Interviewer: The target is a HicB family toxin-antitoxin system antitoxin from an Erysipelotrichaceae bacterium.

Target sequence: MNYPMRLYTVETVEGPEWIAEFVDIFGCVGGGNTAKGALEDALINLEYYLGFVKERGEDIPQPSDYNECNGKIALRLPKSMHRRLLKLSEDEGKSLNQLILDSFERKMGGNE

Starting nanobody: EVQLVESGGGLVQAGGSLRLSCVASGISVLKHPLAWYRQPPGNERDWVATIFGLIIFYADSVKGRFTVSRDNAKNTLYLQMNSLEPEDTATYYCWDIRSKIWGQGTLVTVSS

The two are predicted to dock like this:
């Protein structure tokens, strides 16, 4: 699997440090004095994480395809849920898109 | 060089609580996956919990009673143990998965 990564520096008491993290695997990070070192460190941690998760029978997070993000998704809804959303849209004076975005913002913003 | 130093063990009555600490040097508790293990008297070491960044896994026997946390500024891993039972009596060890270095252990005794 090819997991997308973020690479950046942070200031520490001992100076700047490179951090590499996997966007789709929260907390799986690597660090080092160089960008290359941080990437290599993160890849080692990924192998341990995947091995541990497999050993426990947990689901492995699937990598995101950030190159194809255009801000659009297609949803398939049960008919009853669709009716409830339309009624909620009418009652609150919000579009379905706004209702869904509000729910996503709570979910993503409340996760620590 | 990696060093892990546990503390906070002691004698506690059943139903009580303790918080164990593991101070790390030579590694960052943010970047290295760490684990808590325990060794009951006369038995082998048993897995208690593993932390991969923000993701924490617990053994079934401690779920809901034990909580792992860390303080990245102090480079310290914690194990909060609540509702302790005599079966929790053990020497508790902090373990760095990547370097395979163990701490010296801290003894927890839970009396009836």
């Amino acid at each position: 699997m090819n997991y997308p990564m973020r690479l950046y520096t942070v200031e520490t008491v001992e100076g700047p440090e490179w951090i590499a993290e996997f966007v789709d695997i929260f907390g799986c990070v690597g660090g080092g004095n160089t960008a290359k070192g941080a990437l290599e460190d993160a890849l080692i941690n990924l192998e341990y994480y995947l091995g541990f998760v497999k050993e426990r029978g947990e689901d492995i997070p699937q990598p995101s395809d950030y190159n194809e993000c255009n801000g659009k998704i297609a949803l398939r809804l049960p008919k009853s849920m669709h009716r409830r959303l339309l009624k909620l849209s009418e009652d609150e004076g919000k579009s379905l898109n706004q209702l869904i975005l509000d729910s996503f913002e709570r979910k993503m913003g409340g996760n620590e | 060089e990696v060093q892990l130093v546990e503390s906070g063990g002691g004698l506690v009555q059943a139903g009580g609580s303790l918080r164990l600490s593991c101070v790390a040097s030579g590694i960052s508790v943010l970047k290295h996956p760490l684990a808590w293990y325990r060794q009951p008297p006369g038995n082998e070491r048993d897995w208690v919990a593993t932390i991969f960044g923000l993701i924490i896994f617990y053994a079934d026997s401690v779920k809901g009673r034990f909580t792992v946390s860390r303080d990245n500024a102090k480079n310290t891993l914690y194990l909060q143990m609540n509702s302790l039972e005599p079966e929790d009596t053990a020497t508790y060890y902090c373990w760095d998965i990547r370097s395979k270095i163990w701490g010296q252990g801290t003894l927890v005794t839970v009396s009836s």

Designer: Every structure and outcome here is a computed prediction, and none is a measurement.

Interviewer: Numbering sequentially along each chain, what does Phe52Leu do in the binder's CDR2?

Designer: Predicted affinity falls. Neither the starting design nor this mutant has a reliable pose, so contacts can't explain the cost of the smaller side chain.

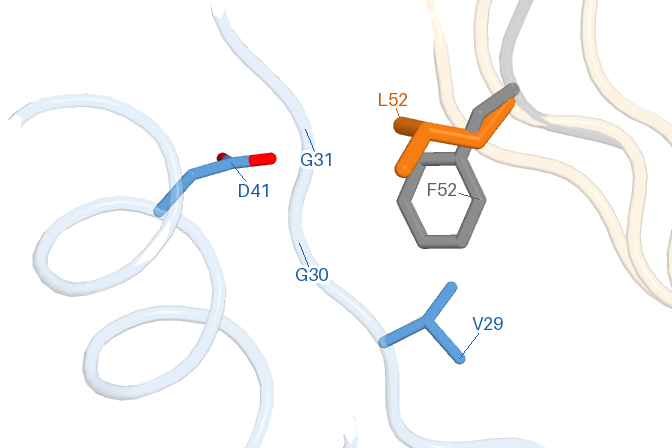
Phe52Leu near target Val29, Gly30, Gly31 and Asp41, with the old binder overlaid on the new pose (old side chain gray, new orange, target blue). Throughout, dashed lines are the polar contacts of just the one model drawn; some don't hold up in repeat predictions, and the text doesn't count them.

Interviewer: And Arg98Leu, in CDR3?

Designer: The calculation disfavors it. The swap removes a positive charge, but both poses are too uncertain to identify a partner. The starting design remains the current lead.

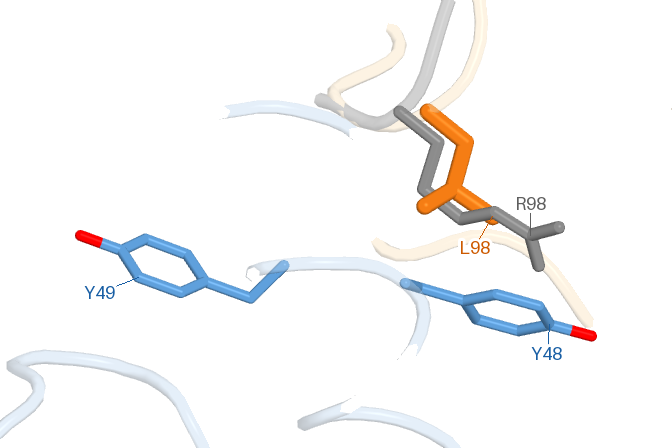
Arg98Leu near target Tyr48 and Tyr49, with the old binder overlaid on the new pose.

Interviewer: What about Lys31Tyr, in CDR1?

Designer: Predicted affinity rises, and a credible pose emerges. Tyr31 hydrogen-bonds to the target's Glu17 and rests against its strand residues Glu17, Ile19, Val29, Gly30 and Gly31, while its backbone hydrogen-bonds to target Asn45. Glycines leave a strand's backbone exposed, which probably suits a flat ring better than a flexible lysine. This mutant becomes the current lead.

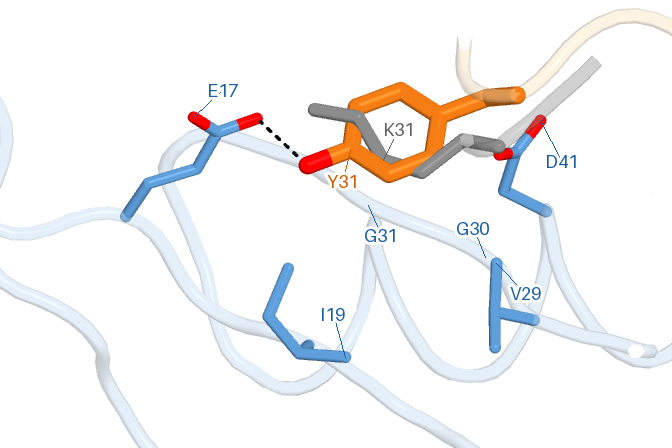
Lys31Tyr with target Glu17, Ile19, Val29, Gly30, Gly31 and Asp41.

Interviewer: On that background, how does Arg98Asn fare?

Designer: It is expected to reduce affinity greatly. In the current lead, Arg98 works along a target helix, forming a salt bridge with Asp41, hydrogen-bonding to Asn45 and lying against Ile44 and Tyr48. Asparagine has neither the charge nor the reach, which may be why the pose becomes unreliable.

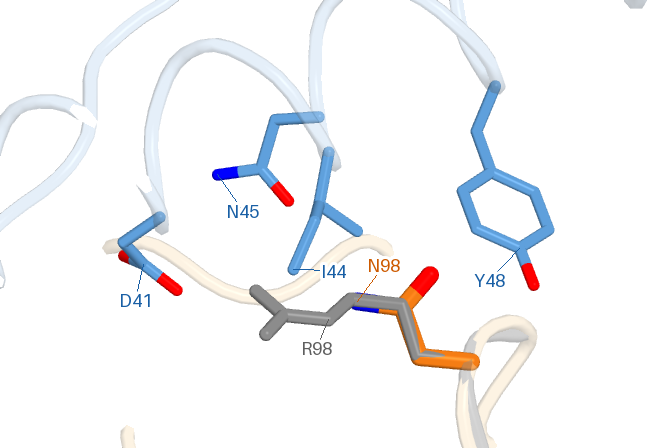
Arg98Asn overlaid on the earlier pose, with target Asp41, Ile44, Asn45 and Tyr48.

Interviewer: And the longer amide, Arg98Gln?

Designer: Predicted affinity falls, though less steeply. Glutamine can donate hydrogen bonds but cannot form a salt bridge, and again no dependable pose results. The helix seems to want length and positive charge together, so Arg98 stays.

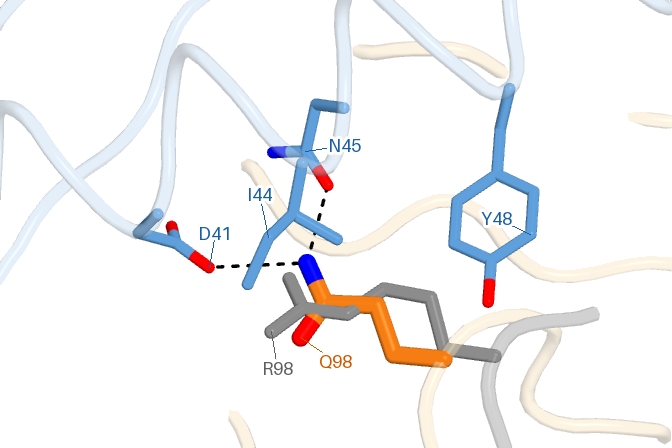
Arg98Gln with target Asp41, Ile44, Asn45 and Tyr48.

Interviewer: What happens with Tyr31Lys, Leu54Arg and Lys100Gly together?

Designer: The calculation strongly disfavors the set, and the pose is no longer trustworthy. The mutant gives up the Tyr31 ring and Leu54, which sat against the target's Phe26 and Gly27 with a backbone hydrogen bond to the latter. Lys100 only grazed target Tyr48. Undoing the earlier tyrosine gain is a plausible cause, but the three effects can't be separated.

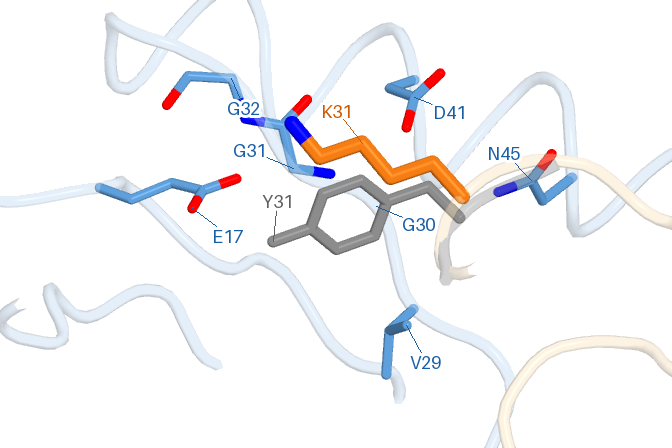
Tyr31Lys overlaid on the earlier pose, with target Glu17, Val29, Gly30, Gly31, Asp41 and Asn45.

Interviewer: What does Leu30Tyr do in CDR1?

Designer: Predicted affinity is essentially unchanged. Leu30 has no lasting contact with the target, whereas the tyrosine leans on target Val29. An extra contact need not bring a gain, and the current lead keeps its leucine.

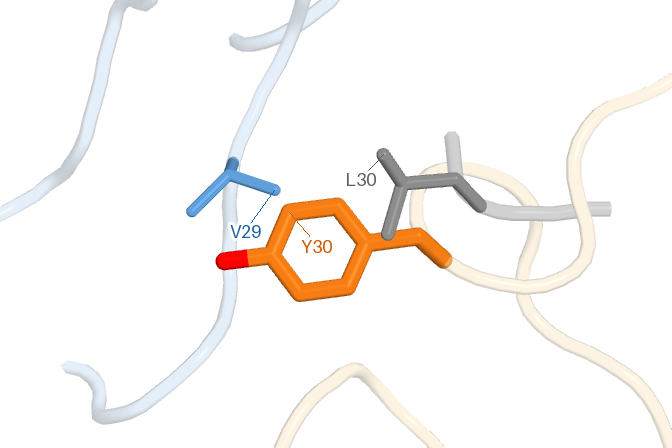
Leu30Tyr with target Val29.

Interviewer: And Pro33Asn, in the same loop?

Designer: Predicted affinity drops sharply, leaving no convincing pose. Pro33 only brushes target Asn45, so that contact hardly explains the loss. Proline restricts the backbone and may hold CDR1 in a useful shape.

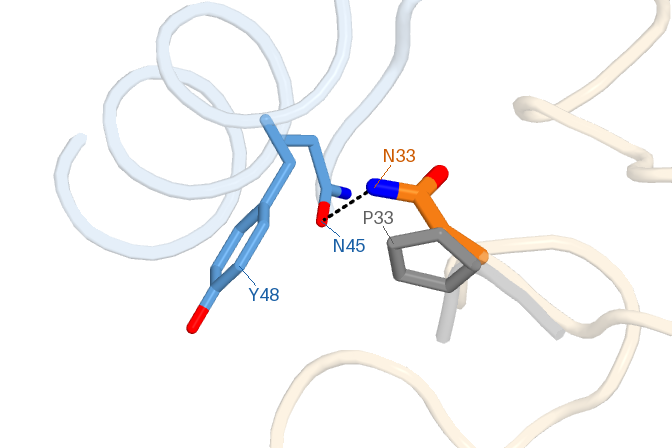
Pro33Asn with target Asn45 and Tyr48.

Interviewer: How does Leu30Tyr fare alongside Leu54Asp and Ile55Gly in CDR2?

Designer: The combination is favored by the calculation and becomes the current lead. Tyr30 again meets target Val29. Asp54 keeps contact with target Phe26, but loses Leu54's packing and backbone hydrogen bond with Gly27. Ile55 lay against target Phe26 and Tyr49, whereas Gly55 just skims Phe26 and Gly27. The binder's Tyr31 also loses touch with target Ile19.

Those contacts don't account for a gain. Aspartate and glycine both suit tight turns, so CDR2 may bend more comfortably, but no single swap can take the credit.

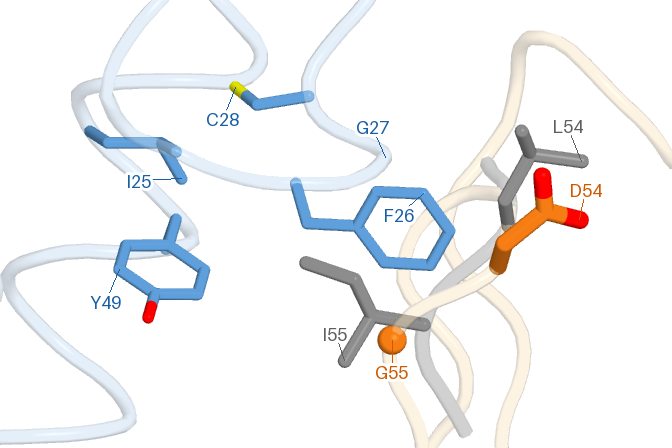
Leu54Asp and Ile55Gly with target Ile25, Phe26, Gly27, Cys28 and Tyr49.

Interviewer: What about the neighboring swap, Gly53Asp?

Designer: A large fall in affinity is predicted. The binder's Gly53 forms a backbone-to-backbone hydrogen bond with Gly27 in the target's loop, and with aspartate the pose is uncertain. Such a close approach may leave little room for a side chain.

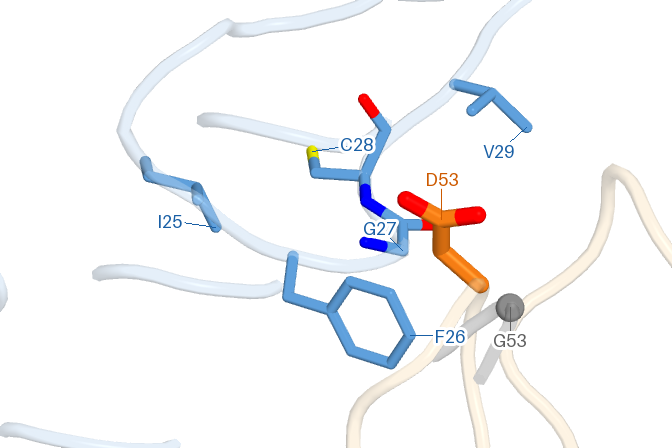
Gly53Asp overlaid on the earlier pose, with target Ile25, Phe26, Gly27, Cys28 and Val29.

Interviewer: And Thr50His, also in CDR2?

Designer: It is expected to reduce affinity. Both side chains sit against the target's Phe52. The binder's Tyr31 regains target Ile19, but its Phe57 loses target Glu58. The bulkier histidine may shift how the binder sits, so threonine is retained.

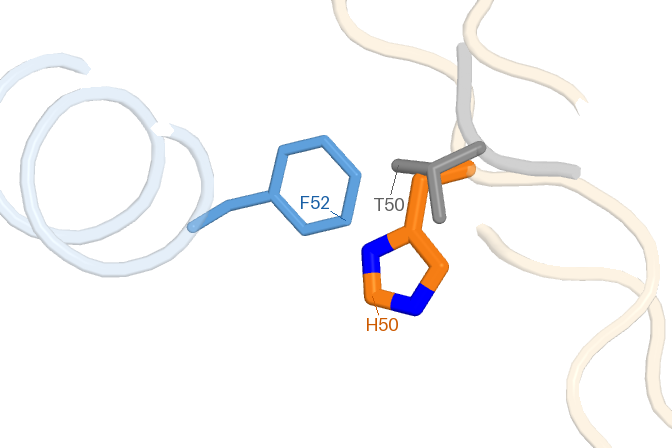
Thr50His with target Phe52.

Interviewer: How does Pro33Gln compare with the current lead?

Designer: The calculation disfavors it heavily. Pro33 now nestles against target Asn45, and glutamine yields no reliable pose. With both amides faring badly, proline's compact, rigid ring seems more useful here than hydrogen-bonding groups.

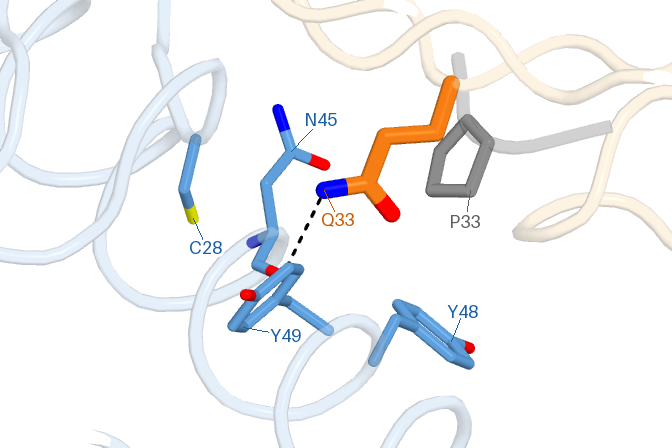
Pro33Gln with target Cys28, Asn45, Tyr48 and Tyr49.

Interviewer: What does Gly53Tyr do?

Designer: Predicted affinity plunges, and the pose that held the backbone bond to target Gly27 is no longer supported. An acid and an aromatic have similar effects, suggesting a need for glycine's small size or backbone freedom.

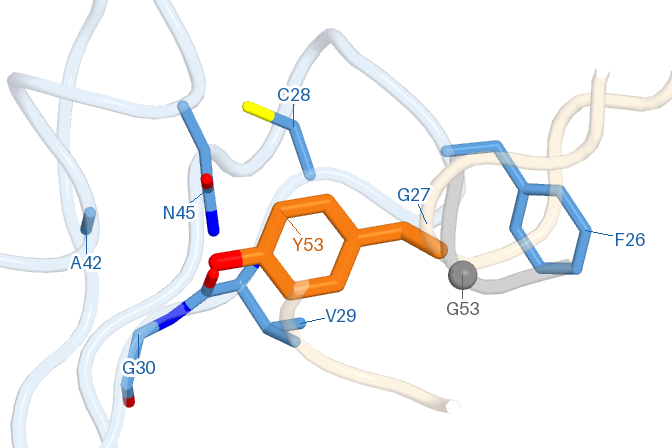
Gly53Tyr overlaid on the earlier pose, with target Phe26, Gly27, Cys28, Val29, Gly30 and Asn45.

Interviewer: And Arg98Asn, this time on the current lead?

Designer: Once more it is expected to reduce affinity greatly, with no credible pose. Arg98 still engages target Asp41, Ile44, Asn45 and Tyr48, and the intervening swaps apparently cannot make up for losing it.

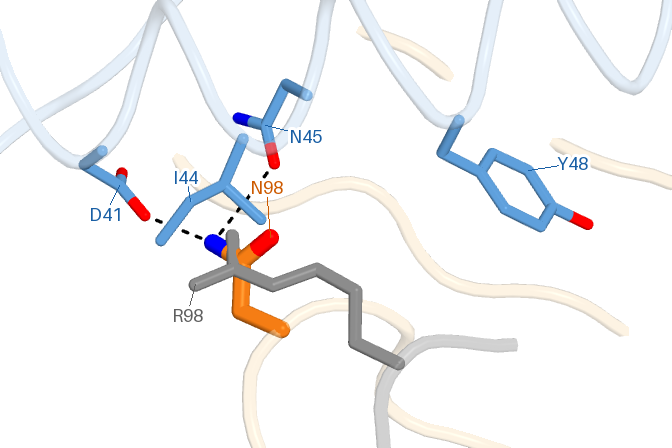
Arg98Asn with target Asp41, Ile44, Asn45 and Tyr48.

Interviewer: What about Ser28Asn, in CDR1?

Designer: Predicted affinity rises, making this mutant the current lead. Neither residue touches the target consistently, so contacts offer no explanation. An effect on loop shape is possible.

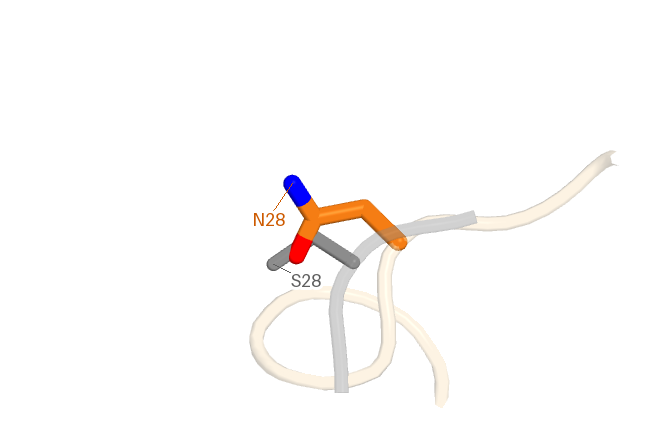
Ser28Asn, with no target residue close enough to draw.

Interviewer: And Val29Ser, next to it on the binder?

Designer: That swap is expected to enhance affinity, and it is carried forward. Neither valine nor serine makes a steady target contact. A small polar residue might suit this part of the loop, but that is conjecture.

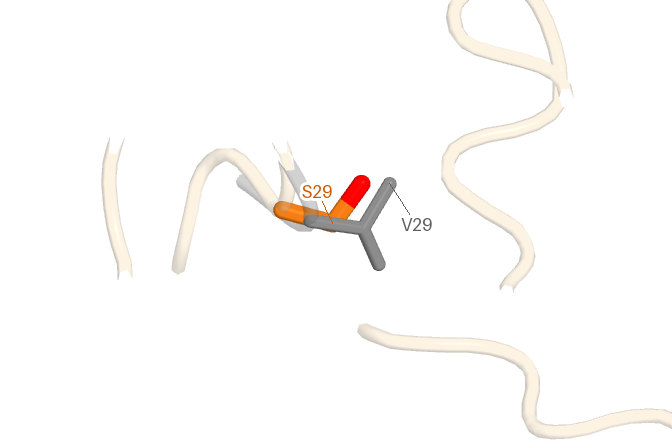
Binder Val29Ser, with no target residue close enough to draw.

Interviewer: How does Gly55Phe fare?

Designer: It is strongly disfavored by the calculation. Where glycine skimmed target Phe26 and Gly27, the new ring packs against Phe26, but the binder's Asp54 loses its own contact there. The ring may displace its neighbor or strain a turn that prefers glycine.

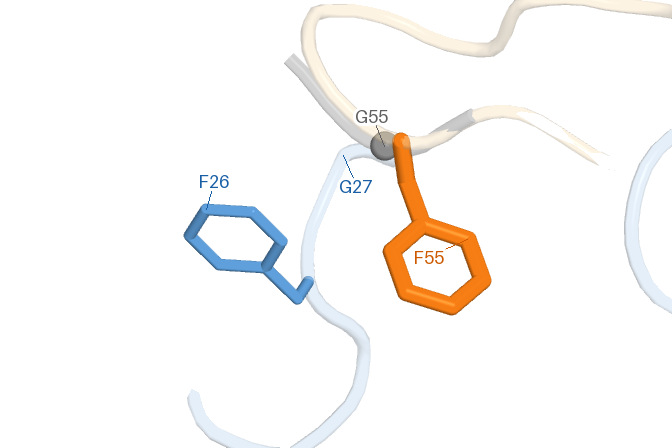
Gly55Phe with target Phe26 and Gly27.

Interviewer: And Tyr30Gly on the binder?

Designer: Predicted affinity falls steeply. The contact with target Val29 disappears, and the binder's Tyr31 stops packing against target Glu17. Leucine and tyrosine were about equal earlier, so the Val29 contact is probably not the whole story. A sizable side chain may steady CDR1 and position Tyr31, while glycine loosens it.

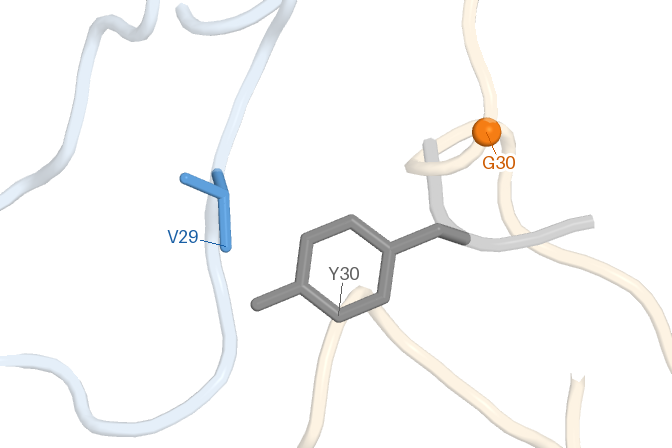
Binder Tyr30Gly with target Val29.

Interviewer: Which design comes out best overall?

Designer: The one carrying Ser28Asn, Val29Ser, Leu30Tyr, Lys31Tyr, Leu54Asp and Ile55Gly. Its predicted affinity is far above the starting design's, though confidence in its modelled interface is only moderate.

Final sequence: EVQLVESGGGLVQAGGSLRLSCVASGINSYYHPLAWYRQPPGNERDWVATIFGDGIFYADSVKGRFTVSRDNAKNTLYLQMNSLEPEDTATYYCWDIRSKIWGQGTLVTVSS

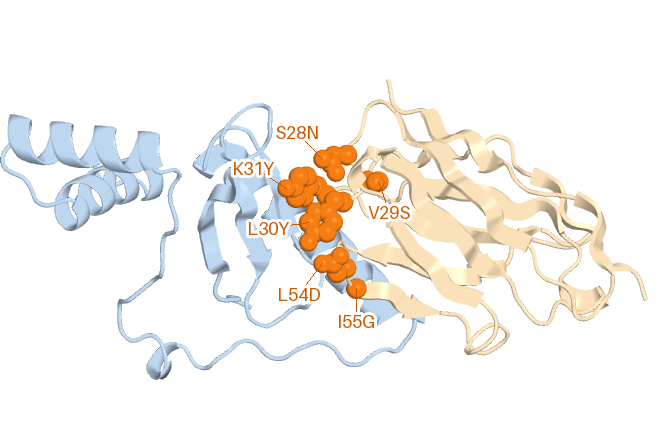
The final complex, with the target pale blue, the binder pale orange and side chains that differ from the start as orange spheres.

Interviewer: What does this target want from a binder?

Designer: On the target's strands, the predictions favor a tyrosine at binder position 31, covering the glycine patch and hydrogen-bonding to Glu17. It does best with a sizable residue at 30 and proline at 33, and with Asn28 and Ser29 away from the interface.

On the target's helix, they favor long, positive Arg98 beside Asp41 and Asn45. The helix's aromatic residues, Tyr48, Tyr49 and Phe52, are covered by the binder's Trp47, Thr50, Phe52, Phe57 and Ile97, although only positions 50 and 52 of these were varied. At the target's Phe26 and Gly27 loop, they favor a compact CDR2 with Gly53, Asp54 and Gly55.

On the binder, the predictions argue against uncharged replacements at 98, amides at 33, side chains at 53, histidine at 50, a bulky ring at 55 and glycine at 30.